# Side-chain mutations in a minibinder against a Clostridium isochorismatase family protein

The starting design is a helical minibinder of 63 residues that lays its second and third helices against an isochorismatase family protein from Clostridium.

Target sequence: MRALLVLDMQKYILGQKDFGEEKDKIKNLIHIFREKGEIVIFTRHIETIKESPFNKNNNSSEIHEEFNNLYDYVIEKTTLSAFYKTNLEKVLKAENIDELIVTGFNTEYCCMFTSIAAFDRGYNVTFIQDATGTVNSGEIYGVKGIDIKNFLGSIMSLSNAIKVLGYDEFLNKQK

Starting design: MKEIIRLIYKEFPDSVEPHFLVRLAQFFDKKAKEEGDKEAYLMAKFIINVLRRVYERHREKNS

The two are predicted to dock like this:
């Protein structure tokens, strides 16, 4: 069985830029999975520092309301890995999941780290690079002008550990 | 690059994800040096700078 993992669709993150393309792709993937009776799991990144936009009591840390009723589970996490000290693996085992389709935010942070964590735990991982997004630019990583989604997809594909697909490529394989 | 790798292993001695990324960065850095591959150099640089920011945020949370 496979599950769609949708990372950190939170108000603070989604408010930083126009992520309409990424959100549209993710909503369509959610529709496809739920039409097939397949599980959709969201994560919510939270922090304990009161001033943090990710503080659990801050409205900005909430999953954006446009995704209300679009998930079967929400996993709260405090690190870049959705597995670290969370109930994610308990849910995956209860639902007999052995394949994860990774989407959400940020491409080079939670998406990448969670994909590595899933691989190390024996899951089949597909990273849908353009169904991820990031608030960051190449400049902060010393690589000016890169498309982080495509660049990270290339890096992960060359790892030989994680399957990387584009959104259109993934859709074509769904029939 | 050597300094951040040492700090990552010191700060995250048992964490799979940072260690996996260190190995990828080292692979691309070696490829860049031995083959003159500019894209591999940029991949190594990108990974190392992601790890640097992860380390800095972790240190701030624990200081």
């Amino acid at each position: 069985m496979r599950a769609l993992l949708v990372l950190d669709m939170q108000k603070y993150i989604l408010g930083q830029k126009d992520f309409g393309e990424e959100k549209d792709k993710i909503k369509n993937l959610i529709h496809i999975f739920r039409e097939k009776g397949e599980i959709v799991i969201f994560t919510r990144h939270i922090e304990t520092i009161k001033e943090s936009p990710f503080n659990k009591n801050n409205n900005s840390s909430e999953i954006h309301e446009e995704f209300n009723n679009l998930y079967d589970y929400v996993i709260e996490k405090t690190t870049l890995s959705a597995f670290y000290k969370t109930n994610l693996e308990k849910v995956l085992k209860a639902e007999n999941i052995d394949e994860l389709i990774v989407t959400g935010f940020n491409t080079e942070y939670c998406c990448m780290f969670t994909s590595i964590a899933a691989f190390d735990r024996g899951y089949n991982v597909t990273f849908i690079q353009d169904a991820t997004g990031t608030v960051n630019s190449g400049e902060i990583y010393g690589v000016k002008g890169i498309d982080i989604k495509n660049f990270l997809g290339s890096i992960m594909s060359l790892s030989n550990a994680i399957k990387v697909l584009g959104y259109d490529e993934f859709l074509n394989k769904q029939k | 690059m050597k300094e951040i790798i040492r700090l990552i292993y010191k700060e995250f001695p048992d964490s799979v994800e940072p260690h996996f990324l260190v190995r990828l960065a080292q692979f691309f850095d070696k490829k860049a040096k031995e083959e003159g591959d500019k894209e591999a150099y940029l991949m190594a640089k990108f990974i190392i700078n992601v790890l640097r920011r992860v380390y800095e945020r972790h240190r701030e949370k624990n200081s």

All structures and mutation effects described here come from computation, with no experimental measurement.

On binder helix 2, E17, F20 and L21 gather around target I116, while L24 and F28 reach the target helix carrying I155, L158 and S159. On helix 3, M43, F46 and I47 cover target I155, and F46 extends into a hydrophobic patch that includes Y141, I148, F151 and L152. Binder K45, N49 and R53 hydrogen-bond to the target backbone at G142, Y141 and I140 respectively, and binder R57 forms a salt bridge with target E47.

Mutations always refer to the binder, and each mutant is made from, and compared with, the best design so far.

## P18H+V50I

P18H+V50I brings a large predicted gain. On helix 2, proline only grazes target F113, whereas histidine packs against it. On helix 3, isoleucine keeps valine's contacts with target E108, Y109 and Y141 and also reaches M112, although binder F46 loses touch with E108 and I146. Both new side chains plausibly fill spare room, but their contributions cannot be separated. This mutant becomes the best design so far.

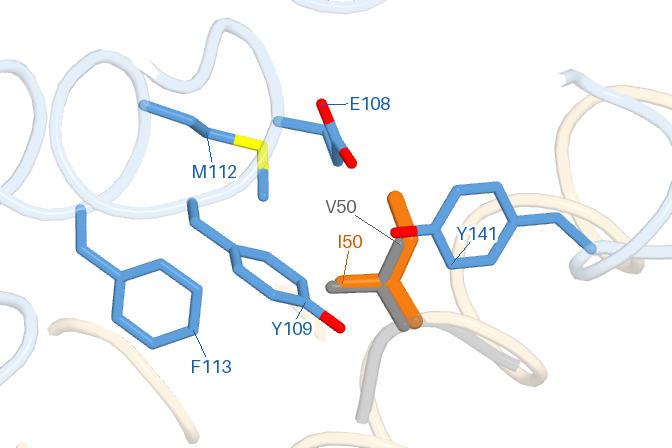
V50I beside target E108, Y109, M112, F113 and Y141, with the old side chain in gray, the new one in orange and target residues in blue. These views use one predicted model apiece and draw its polar contacts as dashes; the text counts only contacts that most of the models share.

## R6K+L42E

R6K+L42E leads to a large predicted loss, and the mutant cannot be placed reliably on the target. R6, on helix 1, has no lasting target contact, and lysine keeps its charge. L42, on helix 3, rests against target V143 and F151, so a carboxylate there is the likelier cause. Neither mutation is kept.

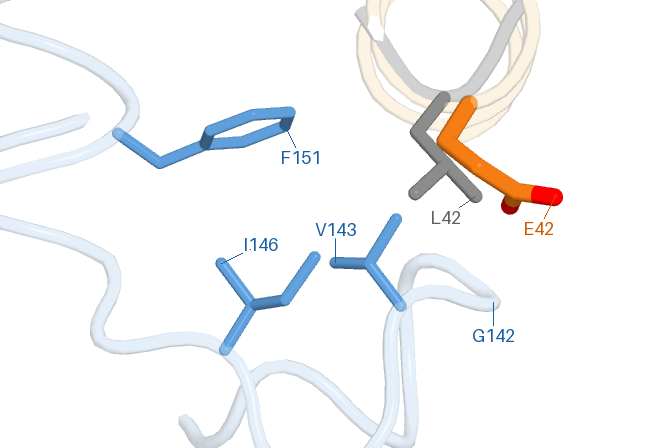
L42E near target V143 and F151, with the mutant laid onto the earlier design's pose.

## K38E+L42E

For K38E+L42E, the predicted loss is also large, and the binding mode is uncertain. K38 lies on helix 3 without a consistent target partner. Suspicion again falls on replacing the leucine against target V143 and F151, though this pair cannot tell us what K38E does alone. The pair is discarded.

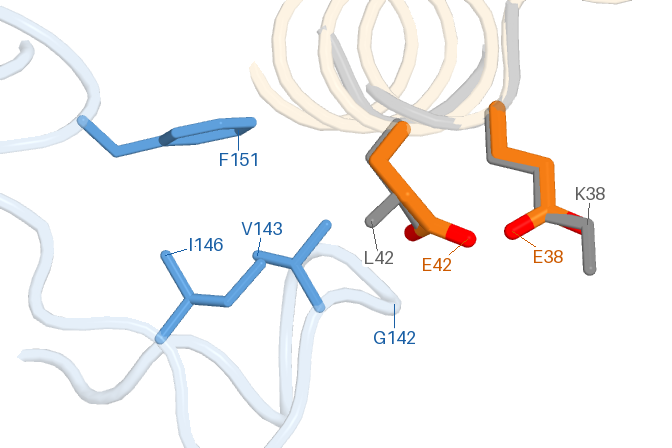
K38E+L42E superimposed on the earlier design's pose, with target G142, V143, I146 and F151.

## Y41E+L42E

Y41E+L42E gives a large predicted loss and is dropped. Binder Y41 makes no regular contact with the target, while its neighbor L42 does. With no dependable model of the complex, we can only infer that the adjacent glutamates suit the surface around target V143 and F151 poorly.

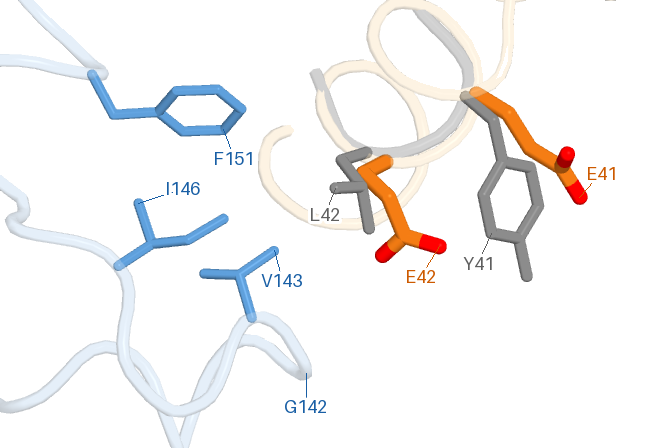
Y41E+L42E overlaid on the earlier design's pose, near target V143, I146 and F151.

## L42E

By itself, L42E causes a large predicted loss, again leaving the binder's placement unresolved. It is therefore enough to account for the preceding losses. Glutamate against target V143 and F151 would give up hydrophobic packing and shed water without a charged partner in return. Leucine stays.

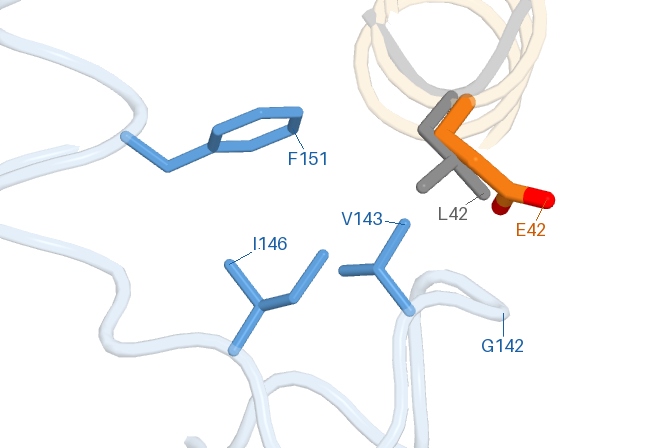
L42E alone, set onto the earlier design's pose beside target G142, V143, I146 and F151.

## L42I+R53E

A large predicted loss follows L42I+R53E, with no trustworthy arrangement of the complex. Isoleucine remains hydrophobic but branches closer to the backbone, which may alter the fit against target V143 and F151. In the best design so far, R53 hydrogen-bonds to target Y109 and lies along I140 and Y141; glutamate is shorter and oppositely charged. Either change could be responsible, and neither is retained.

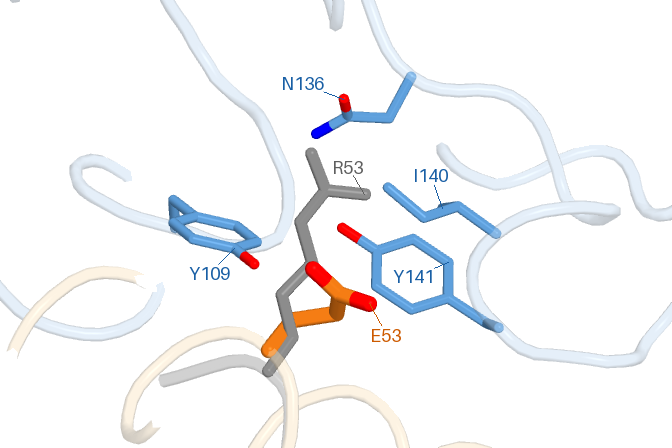
R53E with target Y109, N136, I140 and Y141.

## L42M+M43E

L42M+M43E produces a large predicted loss and no convincing docked structure. Methionine at 42 is at least nonpolar, but M43E puts a charge where the binder covers target F151, I155 and L158. Burying that charge is the more obvious liability, although L42M is not tested alone. Both are set aside.

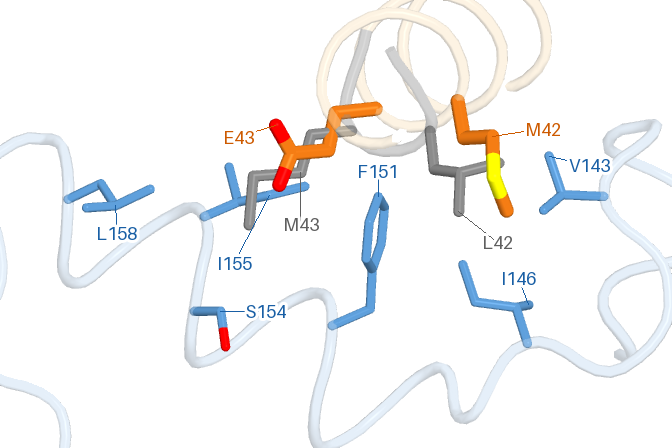
L42M+M43E by target V143, F151, I155 and L158.

## K45N

With K45N comes a large predicted loss, and the model no longer settles on a pose. Lysine on helix 3 lies against target G142 and hydrogen-bonds to its backbone. Asparagine can also donate a hydrogen bond, but is probably too short to make this one. K45 remains.

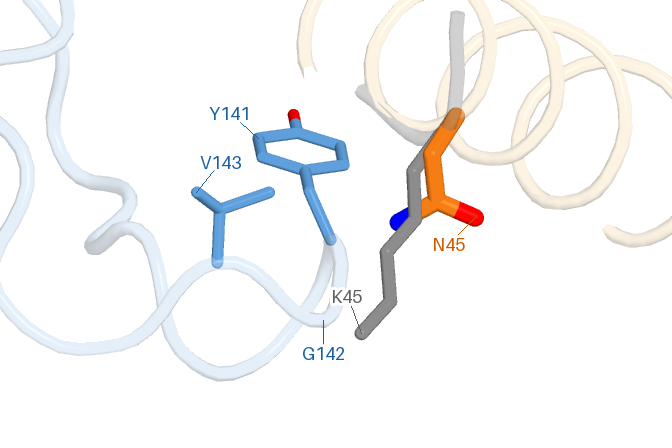
K45N next to target Y141, G142 and V143.

## K38E

K38E yields a clear predicted gain. Neither lysine nor glutamate holds a target contact here, so the contacts do not explain it. A negative charge near the start of helix 3 might stabilize that helix, but this is conjecture. The best design so far now carries P18H+K38E+V50I. Evidently the harm from L42E masks this benefit when the two are paired.

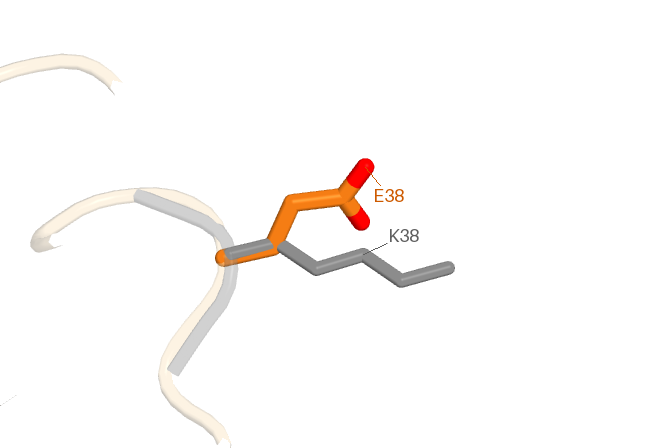
K38E, with no target residue close enough to be drawn.

## E39Y+I50W

E39Y+I50W results in a large predicted loss, leaving the complex poorly defined. Binder E39 only brushes target F151, while I50 nestles among E108, Y109, M112 and Y141. Tryptophan may be too bulky for that space, though the tyrosine at 39 could also contribute. The mutant is not carried forward.

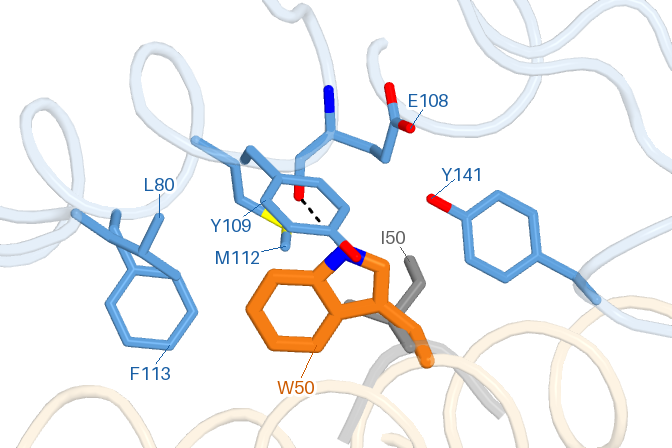
I50W among target L80, E108, Y109, M112, F113 and Y141.

## F28P+F46M

The predicted loss from F28P+F46M is large. Proline still touches target L158, as F28 does, but lacks the backbone NH needed within a helix and may distort helix 2. Methionine at 46 retains target Y141, V143, I148, F151 and I155 but loses L152, and may fill the patch less fully than a ring. The blame cannot be divided, and both phenylalanines stay.

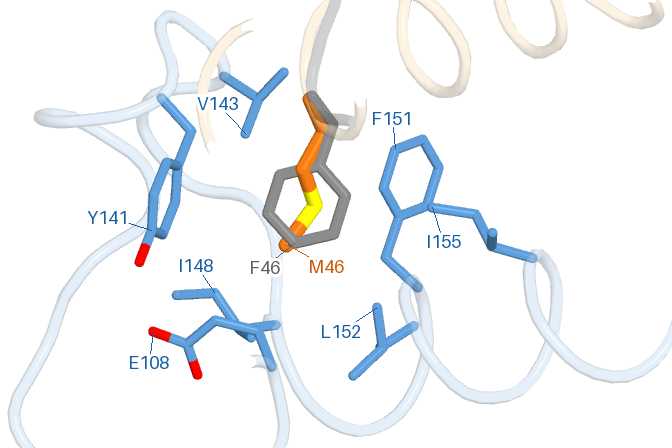
F46M facing target Y141, V143, I148, F151, L152 and I155.

## M43F+I50L

M43F+I50L leaves the prediction essentially unchanged. Phenylalanine keeps methionine's contacts with target F151, I155 and L158 and adds S154. Leucine at 50 holds Y109 and Y141 but lets go of E108 and M112. Nearby, binder F46 trades V143 and L152 for E108 and I146, and R53 loses its hydrogen bond to Y109. These effects may cancel, or each may be small. The best design so far stands.

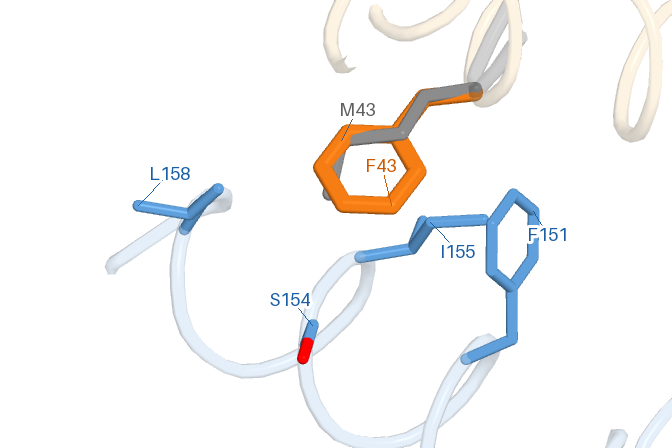
M43F against target F151, S154, I155 and L158.

## F28L+I50K

F28L+I50K incurs a large predicted loss, with no reliable binding geometry. Leucine offers target L158 a smaller surface than phenylalanine does. Lysine at 50 brings a charge beside target Y109, M112 and Y141, which nearby E108 may be unable to compensate. That seems the harsher change, but it is not isolated, and both are rejected.

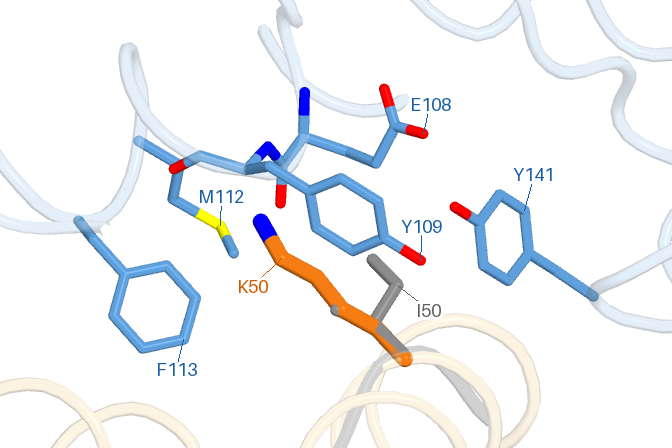
I50K placed onto the earlier design's pose, with target E108, Y109, M112 and Y141.

## E17Q+K45R

E17Q+K45R shows a clear predicted loss. Glutamine lies against target F113, I116 and A117 just as glutamate does, and arginine preserves lysine's packing and backbone hydrogen bond at G142. The contacts thus offer no explanation. Both mutations alter the charge or its distribution, which may matter, and neither is adopted.

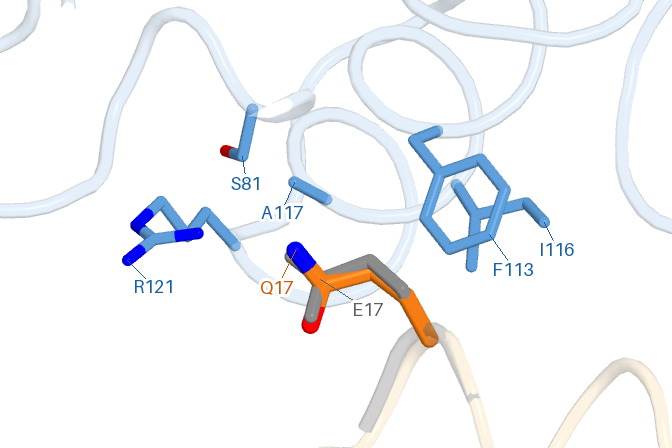
E17Q near target F113, I116, A117 and R121.

## F28Y

F28Y registers a clear predicted loss. Tyrosine keeps the contact with target L158, adds packing on I155 and hydrogen-bonds to the I155 backbone. The added contacts do not account for a loss; perhaps the new bond fails to repay the cost of drawing a hydroxyl out of water. F28 is retained.

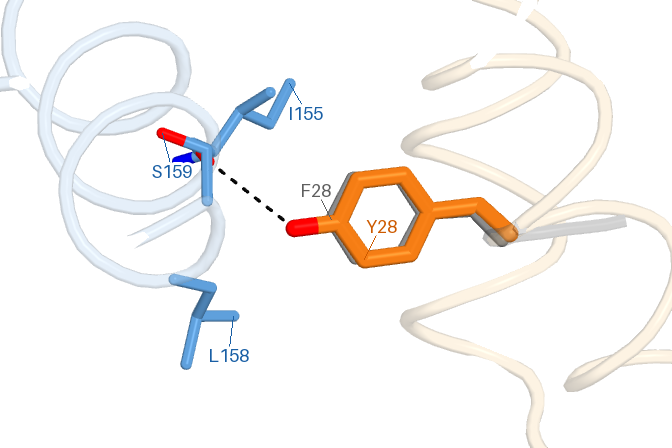
F28Y alongside target I155, L158 and S159.

## F20L

Making F20L brings a large predicted loss. Phenylalanine on helix 2 spans target I116, S159 and A161, whereas leucine reaches only I116, and binder L24 also parts from S159. A new hydrogen bond from binder K61 to the backbone of target T78 does not make up for it. The ring's reach appears important, and F20 stays.

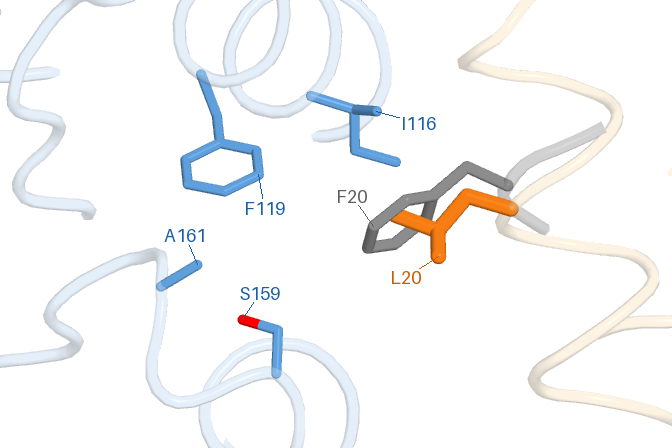
F20L with target I116, F119, S159 and A161.

## K45N on the design carrying K38E

In this background, K45N again gives a large predicted loss. Here the modelled complex shows asparagine merely skimming target Y141, with the packing and hydrogen bond at G142 gone. Binder R53 also loses its hydrogen bond to Y109. This supports the inference that position 45 needs length, and lysine is kept.

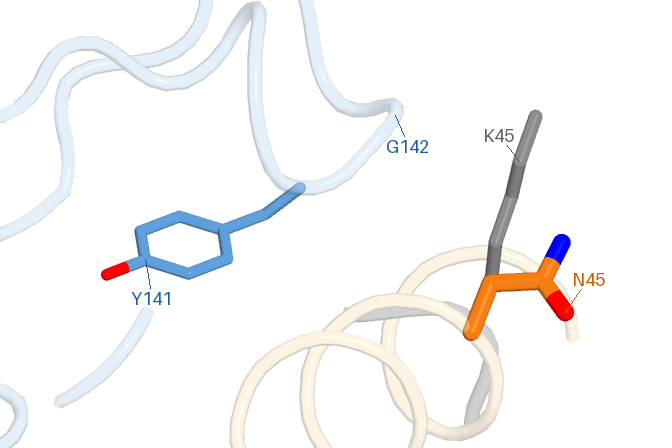
K45N beside target Y141 and G142.

## E39G

E39G ends in a large predicted loss, and the binder's position becomes uncertain. Glutamate's marginal contact with target F151 hardly explains so much. Glycine may loosen the start of helix 3, and both replacements tried here remove a negative charge that could support that helix. E39 is left in place.

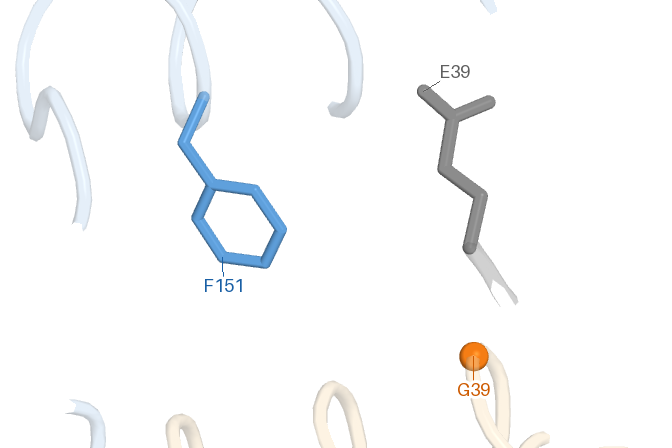
E39G near target F151.

## The resulting design and what the target favors

The best design overall is P18H+K38E+V50I, with a large predicted gain over the start and a confidently modelled interface.

Final design: MKEIIRLIYKEFPDSVEHHFLVRLAQFFDKKAKEEGDEEAYLMAKFIINILRRVYERHREKNS

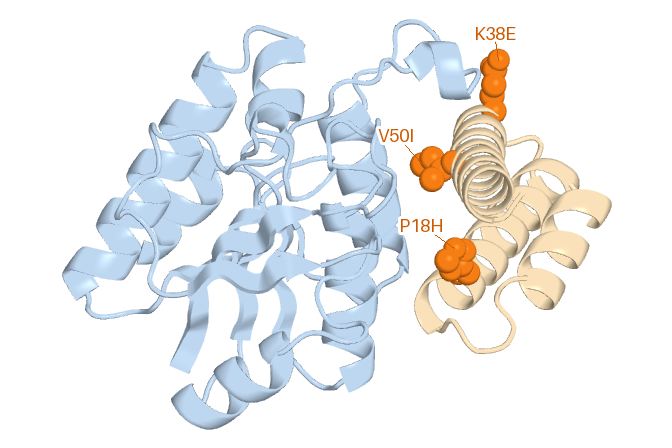
The whole final complex, with the target in pale blue, the binder in pale orange and side chains that differ from the start as orange spheres.

The predictions favor a hydrophobic face shared by helices 2 and 3. On helix 2, they prefer phenylalanine at 20 to span target I116, S159 and A161, and phenylalanine over tyrosine at 28, against L158. On helix 3, the favored design sets L42, M43 and F46 over the target surface formed by V143, F151 and I155. Position 50 appears to suit a medium-sized aliphatic residue beside target Y109, M112 and Y141. Isoleucine there gives a predicted gain together with H18 on target F113, while leucine is tolerated together with F43.

Around this core, the predictions favor a long hydrogen-bond donor at 45, with lysine reaching the target G142 backbone. The final model also links binder N49 to the Y141 backbone, R53 to Y109, and R57 and K61 to E47, though these bonds are not tested individually. Glutamate is favored at 38 and 39 despite little or no target contact.

The clearest things to avoid, as computed, are glutamate at 42, a shorter side chain at 20 or 45, a hydroxyl on the ring at 28 and glycine at 39. Charge at 43 or 50, tryptophan at 50, proline at 28 and charge reversal at 53 also look unfavorable, but that evidence comes only from paired mutations.